# Substitutions in an antibody against a rosid ADF-H domain

The target is an ADF-H domain-containing protein from rosids, possibly a single domain of it, and the binder is an antibody Fv.

Target sequence: MAVHDECKLKFLELKAKRNHRFIVFKIDEKIQQVTVERVGSPQESYEDFTKSLPADECRYAVFDFDFTTSENVQKSKIFFIAWYV

Starting Fv: VH: DVQLQESGPSLVKPSQTLSLTCSVTGDSISGYYWSWIRKFPGNRLEYMGYVGDSGNTYYNPSLKSRISITRDTSKNQYYLDLNSVTTEDTATYYCANLARYYWGQGTLVTVSA VL: DIVLTQSPATLSVTPGNSVSLSCRASQSVALNLHWYQQKSHESPRLLIKYATTLQSGIPSRFSGSGSGTDFTLSINSVETEDFGMYFCQQAFDNPVTFGGGTKLEIK

Predicted complex (target, then binder):
Amino acid sequence: MAVHDECKLKFLELKAKRNHRFIVFKIDEKIQQVTVERVGSPQESYEDFTKSLPADECRYAVFDFDFTTSENVQKSKIFFIAWYV
Amino acid sequence: DVQLQESGPSLVKPSQTLSLTCSVTGDSISGYYWSWIRKFPGNRLEYMGYVGDSGNTYYNPSLKSRISITRDTSKNQYYLDLNSVTTEDTATYYCANLARYYWGQGTLVTVSA
Amino acid sequence: DIVLTQSPATLSVTPGNSVSLSCRASQSVALNLHWYQQKSHESPRLLIKYATTLQSGIPSRFSGSGSGTDFTLSINSVETEDFGMYFCQQAFDNPVTFGGGTKLEIK
């Protein structure tokens, strides 16, 4: 299955800038490609993200989990998420 | 039934710190992002920043590090401190959850000698 | 910052007529564009989220369209309760930004 160029560009943008909370990818069956469905705003939490996923459809996502260490240092980690029905 | 209510002084003198409280009822503030927004005379809206689900923060660079946003999950409140205010900081201040689209009623703060 | 430009600044309309409000972004915000109504002395009320999704409890005479940089809020058959300010908001990138607003007033 091919990956639409927008997916690669959005992931690279997120990785470099950390400017989106998440990206949701969808399989477009008509063109047999993975496409960007939604870009999560910085004001969305992980709970907001999970509530937005379809109950009966598969999705892939990358999520920038933002946190503060015990030394009061702000950090983030990017997770790959596979949502299965 | 989530409600946000701003509270704090309506008048602040120049060079002082503007301090506001947002009290949240109907849900816990844990696990979400909470914002401050202000509306100037003339209806221009400015995003000020947030405190996030782990206590992480973002501040609009336009505020030049004058801003601090904090929270107290045991009181279900979050706070705005804006240092060194001038008359240009006169605005209606809103607390909000922009992912769930909850807004407080807004509180007018006037900065005047 | 992503600049949102709303036009026109003021719309005068007779109740019963339809209107369209424009919001243009200085760069693509994908579908991360929301529309709010704000009446005097009230907090903003969400009308449309993610460019096209009607918020629960909002009358169906409101609709949104567009993606990327060009967005439209449409009101079919304006009612007297619809007069007030309308703002677009992008939630694509920090800082969140708002349009300058369109005032909808009675003709």

The site centers on a loop from Ser41 to Ser45, flanked by helix residues such as Lys10, Glu47 and Lys51 and strand residues such as Arg21, Val39 and Asp66. Numbering runs sequentially along each chain. Binder residues are marked VH or VL, and unmarked residues belong to the target.

All structures and binding changes here are computational predictions, not observations. Each variant is built from and compared with the incumbent, the best design so far.

## VH Tyr50His/Asp53Gly/Ala99Arg

VH Tyr50 hydrogen-bonds to Arg21 and rests against Pro42, VH Asp53 grazes Ser45, Tyr46 and Asp66, and VH Ala99 packs against Glu44. The variant is predicted to rank far below the incumbent, with no reliable pose. Arginine may crowd the alanine's space, but no single substitution can be blamed.

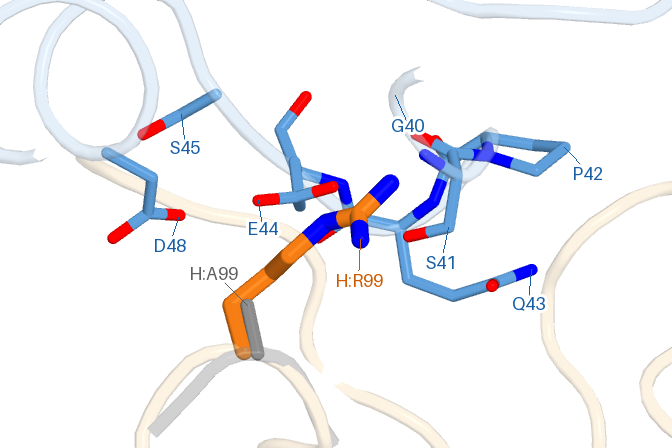
VH Ala99Arg overlaid on the earlier pose near Gln43 and Glu44, with the old side chain gray, the new one orange and target residues blue. Each close-up shows one of several predicted models, with close polar atoms joined by dashes; only those that persist from model to model count as bonds in the text.

## VL Asp93Glu

VL Asp93 lies against Asn19. The predicted outcome is tighter binding, so this variant becomes the incumbent. The longer glutamate only brushes Asn19 and Pro42, while VH Tyr50 gains contact with Gln43. These shifts do not clearly explain the gain.

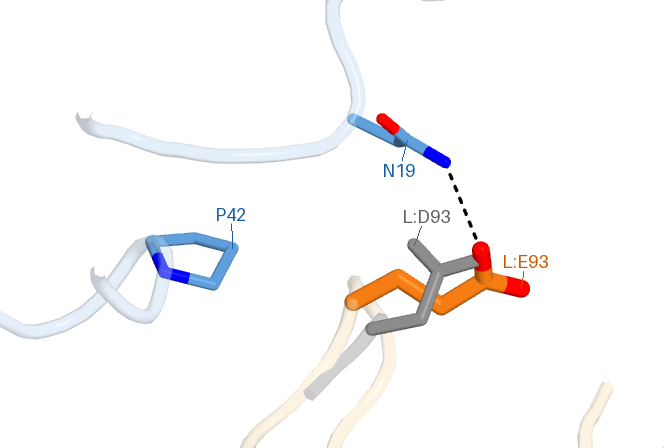
VL Asp93Glu with Asn19 and Pro42.

## VH Tyr33His and VL Glu93Asp/Val96Ile

VH Tyr33 packs against Arg21, Gln43, Glu44 and Ser45. VL Glu93 skims Asn19 and Pro42, and VL Val96 skims Gln43. The modelled grip loosens sharply. Isoleucine meets Gln43 and aspartate regains Asn19, but histidine loses Arg21 and Glu44, and VH Tyr50 loses Pro42 and Gln43. Poorer central packing may contribute, along with undoing the glutamate.

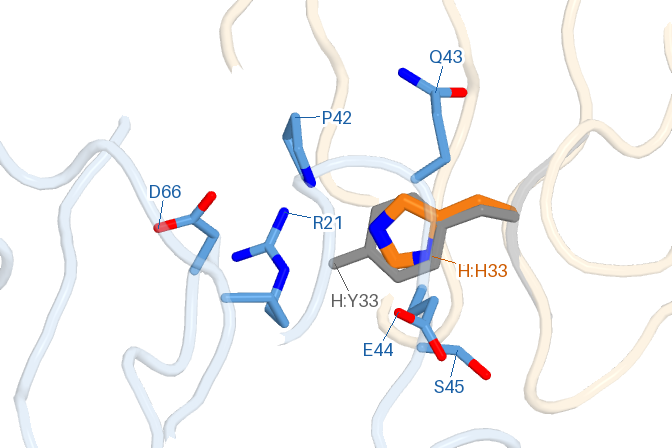
VH Tyr33His with Arg21, Gln43, Glu44 and Ser45.

## VH Ser54Asn/Leu98Gln/Arg100Phe

VH Ser54 lightly touches Asp66 and Phe67, and VH Leu98 packs against Gln43. VH Arg100 forms a salt bridge with Asp48, though close to the positive Lys51. Per the model, affinity probably falls steeply, and no dependable pose emerges. Phenylalanine cannot make that salt bridge, which is one possible cause among these changes.

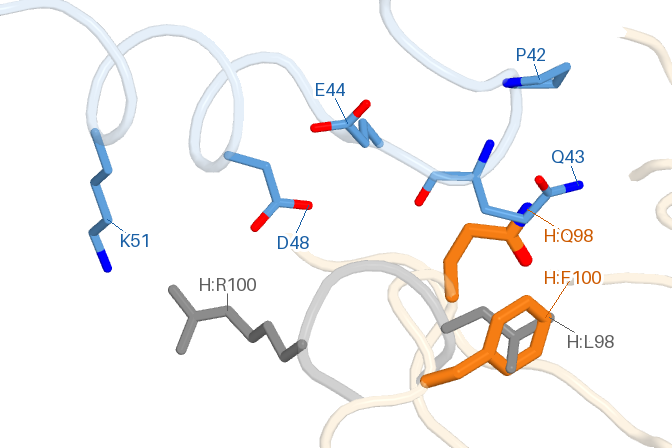
VH Leu98Gln/Arg100Phe overlaid on the earlier pose near Gln43, Asp48 and Lys51.

## VH Gly31Gln

The backbone of VH Gly31 hydrogen-bonds to Ser45. With glutamine here, the binder is predicted to rank alongside the incumbent, which stays. The bond survives, presumably because it needs no particular side chain, and glutamine adds no contact.

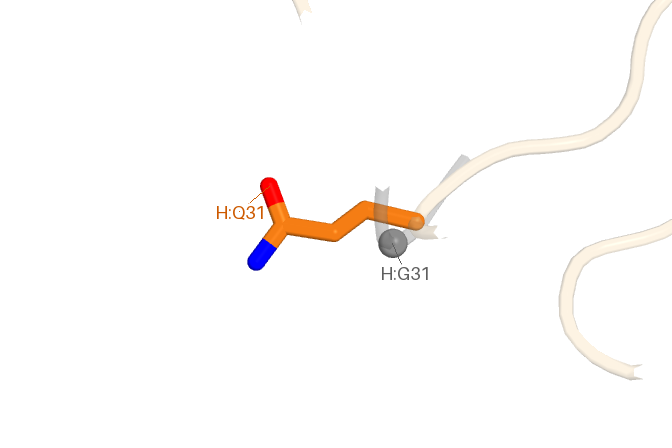
VH Gly31Gln, with no target residue close enough to be drawn.

## VH Tyr33Thr

VH Tyr33 spreads its ring across Arg21 and the stretch from Gln43 to Ser45. The prediction is looser binding. Threonine reaches only Gln43, and VH Tyr50 loses Pro42. A new bond from VH Asp53 to the Tyr46 backbone apparently cannot make up for the missing ring.

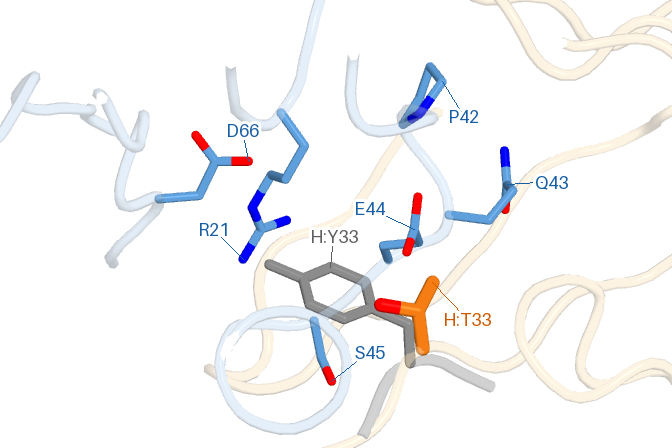
VH Tyr33Thr with Arg21, Gln43, Glu44 and Ser45.

## VH Tyr33Arg

Arginine now replaces the same ring between Arg21 and the loop. The computed hold on the target weakens greatly. The new side chain forms a salt bridge with Asp66 and bonds to the Pro42 backbone, but brings positive charge beside Arg21. VH Tyr50 also loses Arg21, Pro42 and Gln43. Repulsion and a disturbed neighbor likely outweigh the new bonds.

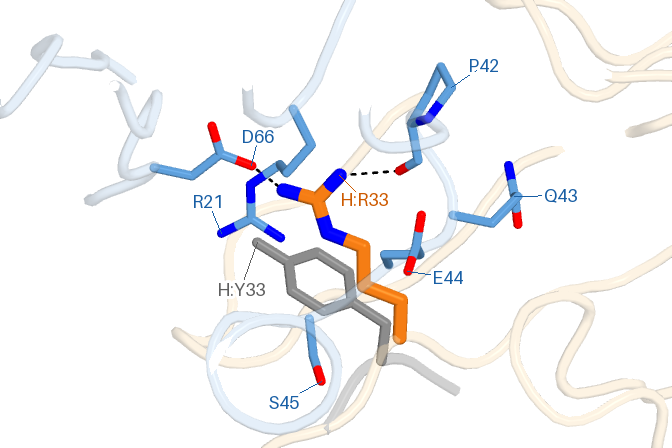
VH Tyr33Arg with Arg21, Pro42, Gln43 and Asp66.

## VL Phe92Tyr

VL Phe92 packs against His20 and Val39, and its backbone bonds to His20. Per the model, affinity probably changes little, so the incumbent stands. Tyrosine keeps these contacts and adds a hydrogen bond to Lys10. Such a bond may gain little when water can satisfy both partners instead.

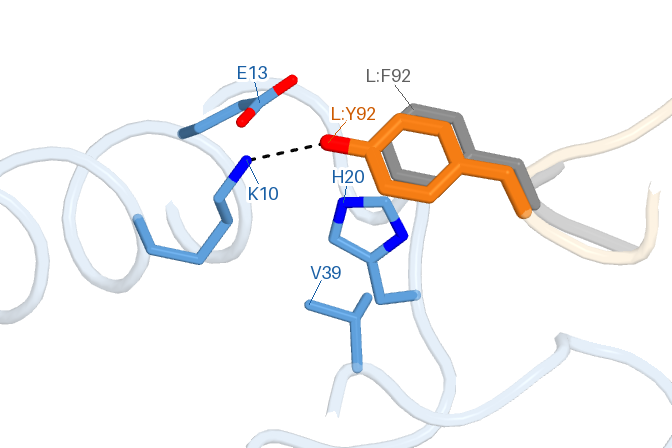
VL Phe92Tyr with Lys10, His20 and Val39.

## VH Tyr33Trp and VL Ala91Lys/Phe92Ile

VH Tyr33 covers Arg21 and the loop, VL Ala91 grazes Ser41 and Pro42, and VL Phe92 sits against His20 and Val39. The variant is expected to rank far below the incumbent and has no trustworthy pose. Tryptophan and lysine may crowd the loop, while isoleucine gives up a flat ring, but their effects cannot be separated.

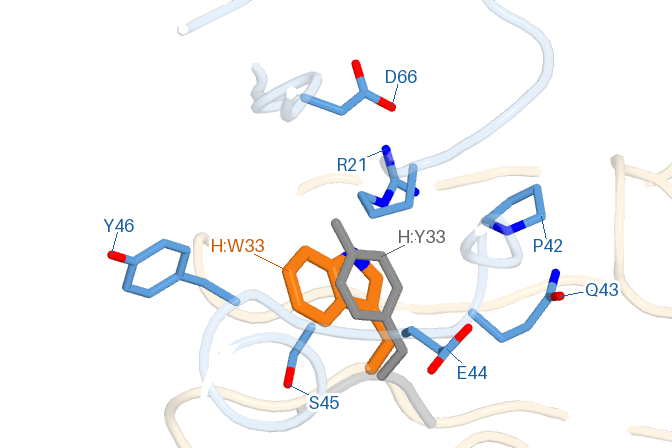
VH Tyr33Trp overlaid on the earlier pose near Arg21, Gln43 and Glu44.

## VH Gly31Gln and VL Ala30Met/Tyr50Phe

VH Gly31 bonds through its backbone to Ser45, VL Ala30 makes no steady contact, and VL Tyr50 hydrogen-bonds to Arg38 and Glu44. Predicted binding is tighter, and all three substitutions enter the new incumbent.

Methionine reaches Val39, phenylalanine gives up the hydrogen bonds and only brushes Arg38, and glutamine keeps the backbone bond. VH Asp53 also bonds to the Tyr46 backbone. VH Gly31Gln was neutral alone, so the new hydrophobic contact is a plausible contributor, though neither VL change is isolated.

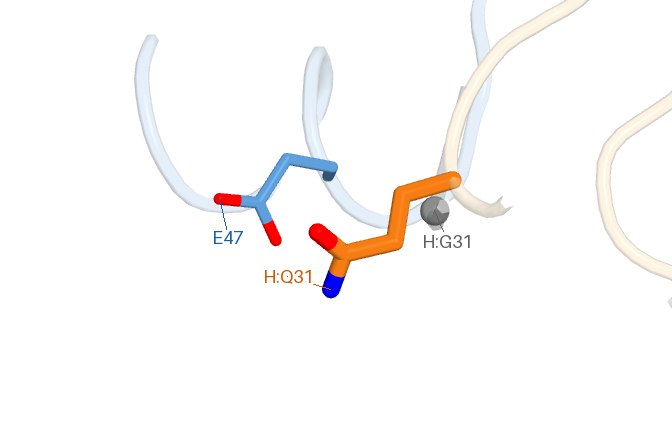
VH Gly31Gln with Glu47.

## VH Tyr32Leu/Gly55Ser

VH Tyr32 lies against Glu47 and Asp48 and hydrogen-bonds to Lys51, while VH Gly55 just reaches Thr68. The modelled grip becomes much looser, and the pose is uncertain. Leucine offers this charged helix no polar group, and serine may strain a turn suited to glycine. Either could matter.

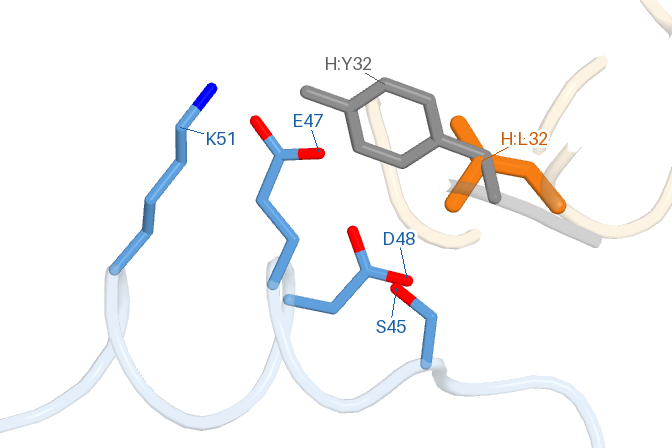
VH Tyr32Leu with Glu47, Asp48 and Lys51.

## VL Leu31Tyr/Phe92Tyr

VL Leu31 has no steady target contact, and VL Phe92 meets His20 and Val39. Per the model, affinity probably rises, and both substitutions are carried forward. VL Tyr92 again bonds to Lys10, but VL Tyr31 makes no lasting contact, and some packing against Ser45 and Gln43 is lost elsewhere. Since VL Phe92Tyr was neutral in an earlier background, the contacts leave this gain unexplained.

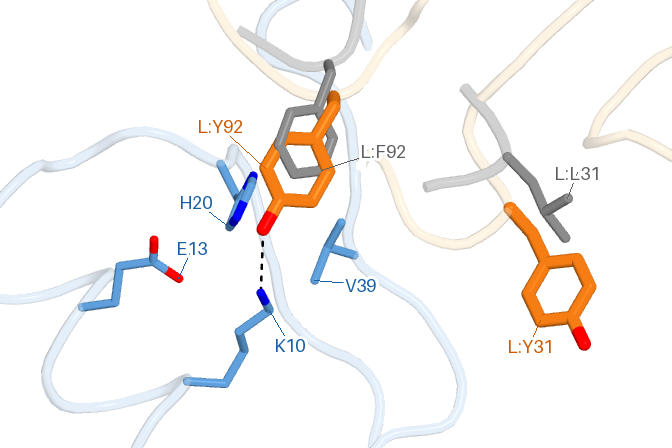
VL Leu31Tyr/Phe92Tyr with Lys10, His20 and Val39.

## VH Asp53Leu and VL Asn32Phe/Tyr92Asn

VH Asp53 skims Ser45 and Tyr46, VL Asn32 hydrogen-bonds to the Val39 backbone, and VL Tyr92 engages Lys10, His20 and Val39. The variant is predicted to rank far below the incumbent, without a credible pose. Phenylalanine cannot supply the asparagine's bond, and VL position 92 loses its ring, so several causes are possible.

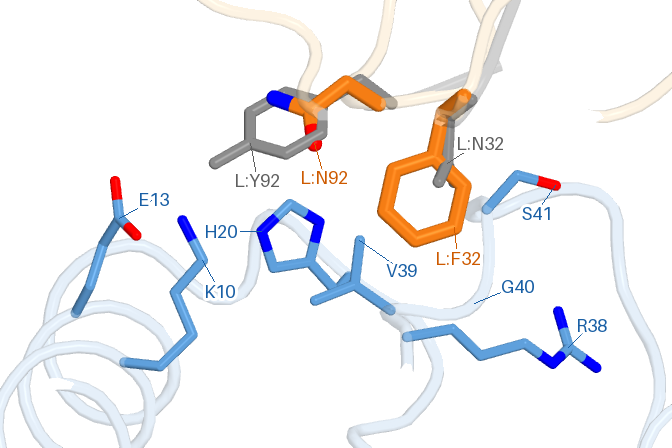
VL Asn32Phe/Tyr92Asn overlaid on the earlier pose near Lys10, His20 and Val39.

## VH Tyr32Lys and VL Tyr92Trp

VH Tyr32 spans Glu47, Asp48 and Lys51, and VL Tyr92 bonds to Lys10 while covering His20 and Val39. The computed result is weaker binding. Lysine forms a salt bridge with Glu47 but loses Asp48 and Lys51. Tryptophan keeps the packing and touches Lys10 without bonding to it. The lost tyrosine contacts may outweigh the salt bridge.

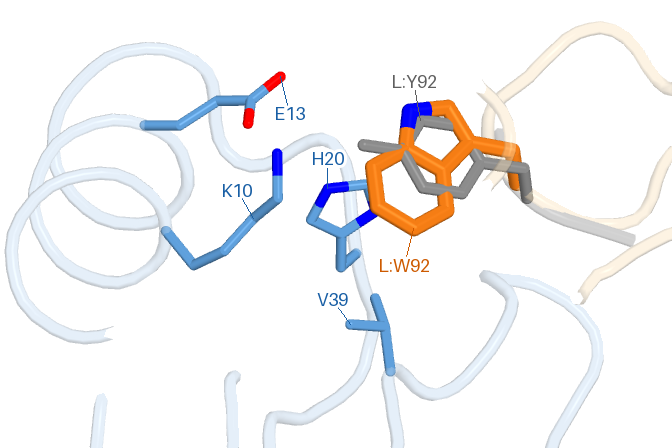
VL Tyr92Trp with Lys10, His20 and Val39.

## VH Tyr32His and VL Glu93Asp

VH Tyr32 contacts Glu47, Asp48 and Lys51, and VL Glu93 brushes Asn19 and Pro42. The predicted grip loosens. Histidine bonds to Ser45 and Glu47 but misses Asp48 and Lys51. Aspartate touches Asn19 and bonds to His20, yet sits near the negative Glu13. Shorter reach and charge repulsion could both contribute.

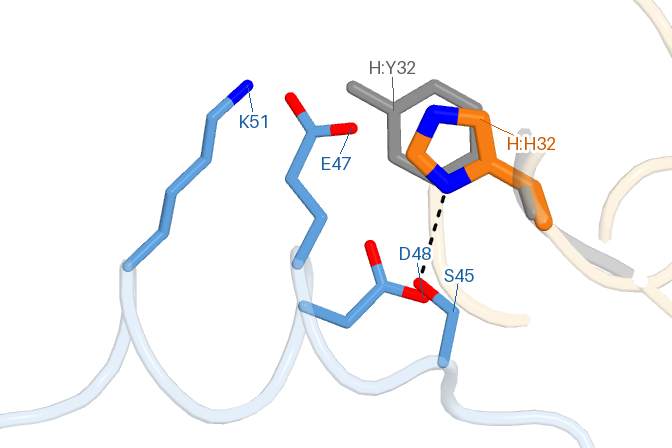
VH Tyr32His with Ser45, Glu47, Asp48 and Lys51.

## What this target wants from a binder

The best design carries VH Gly31Gln and VL Ala30Met/Leu31Tyr/Tyr50Phe/Phe92Tyr/Asp93Glu. It has a confidently modelled interface and is predicted to bind far better than the start.

Final Fv: VH: DVQLQESGPSLVKPSQTLSLTCSVTGDSISQYYWSWIRKFPGNRLEYMGYVGDSGNTYYNPSLKSRISITRDTSKNQYYLDLNSVTTEDTATYYCANLARYYWGQGTLVTVSA VL: DIVLTQSPATLSVTPGNSVSLSCRASQSVMYNLHWYQQKSHESPRLLIKFATTLQSGIPSRFSGSGSGTDFTLSINSVETEDFGMYFCQQAYENPVTFGGGTKLEIK

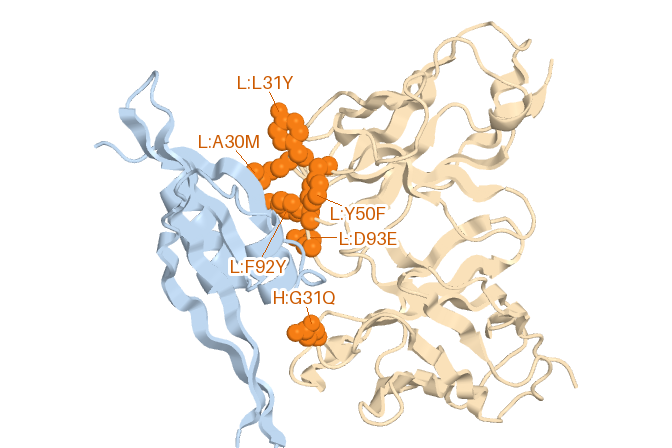
The final complex, with the target pale blue, the binder pale orange and side chains that differ from the start as orange spheres.

The predictions favor keeping tyrosines at VH 33 and 50, where they pack against the loop and hydrogen-bond to Arg21. They also favor tyrosine at VH 32 against the charged helix, although its replacements all came with other changes. Polar contacts surround these rings: VH Asn56 to Asp66, VH Thr57 to Gln74, VL Asn32 to the Val39 backbone, and VH Tyr47 and VL Asn94 to Gln43.

Room for predicted gains lies mainly in VL. The favored combination has hydrophobic methionine at 30 beside Val39, an aromatic ring at 92 against His20, and glutamate rather than aspartate at 93.

The predictions argue against a small or positive side chain at VH 33 and, less directly, against added bulk at VH 99 or VL 91. They also discourage trading a well-packed ring for a salt bridge.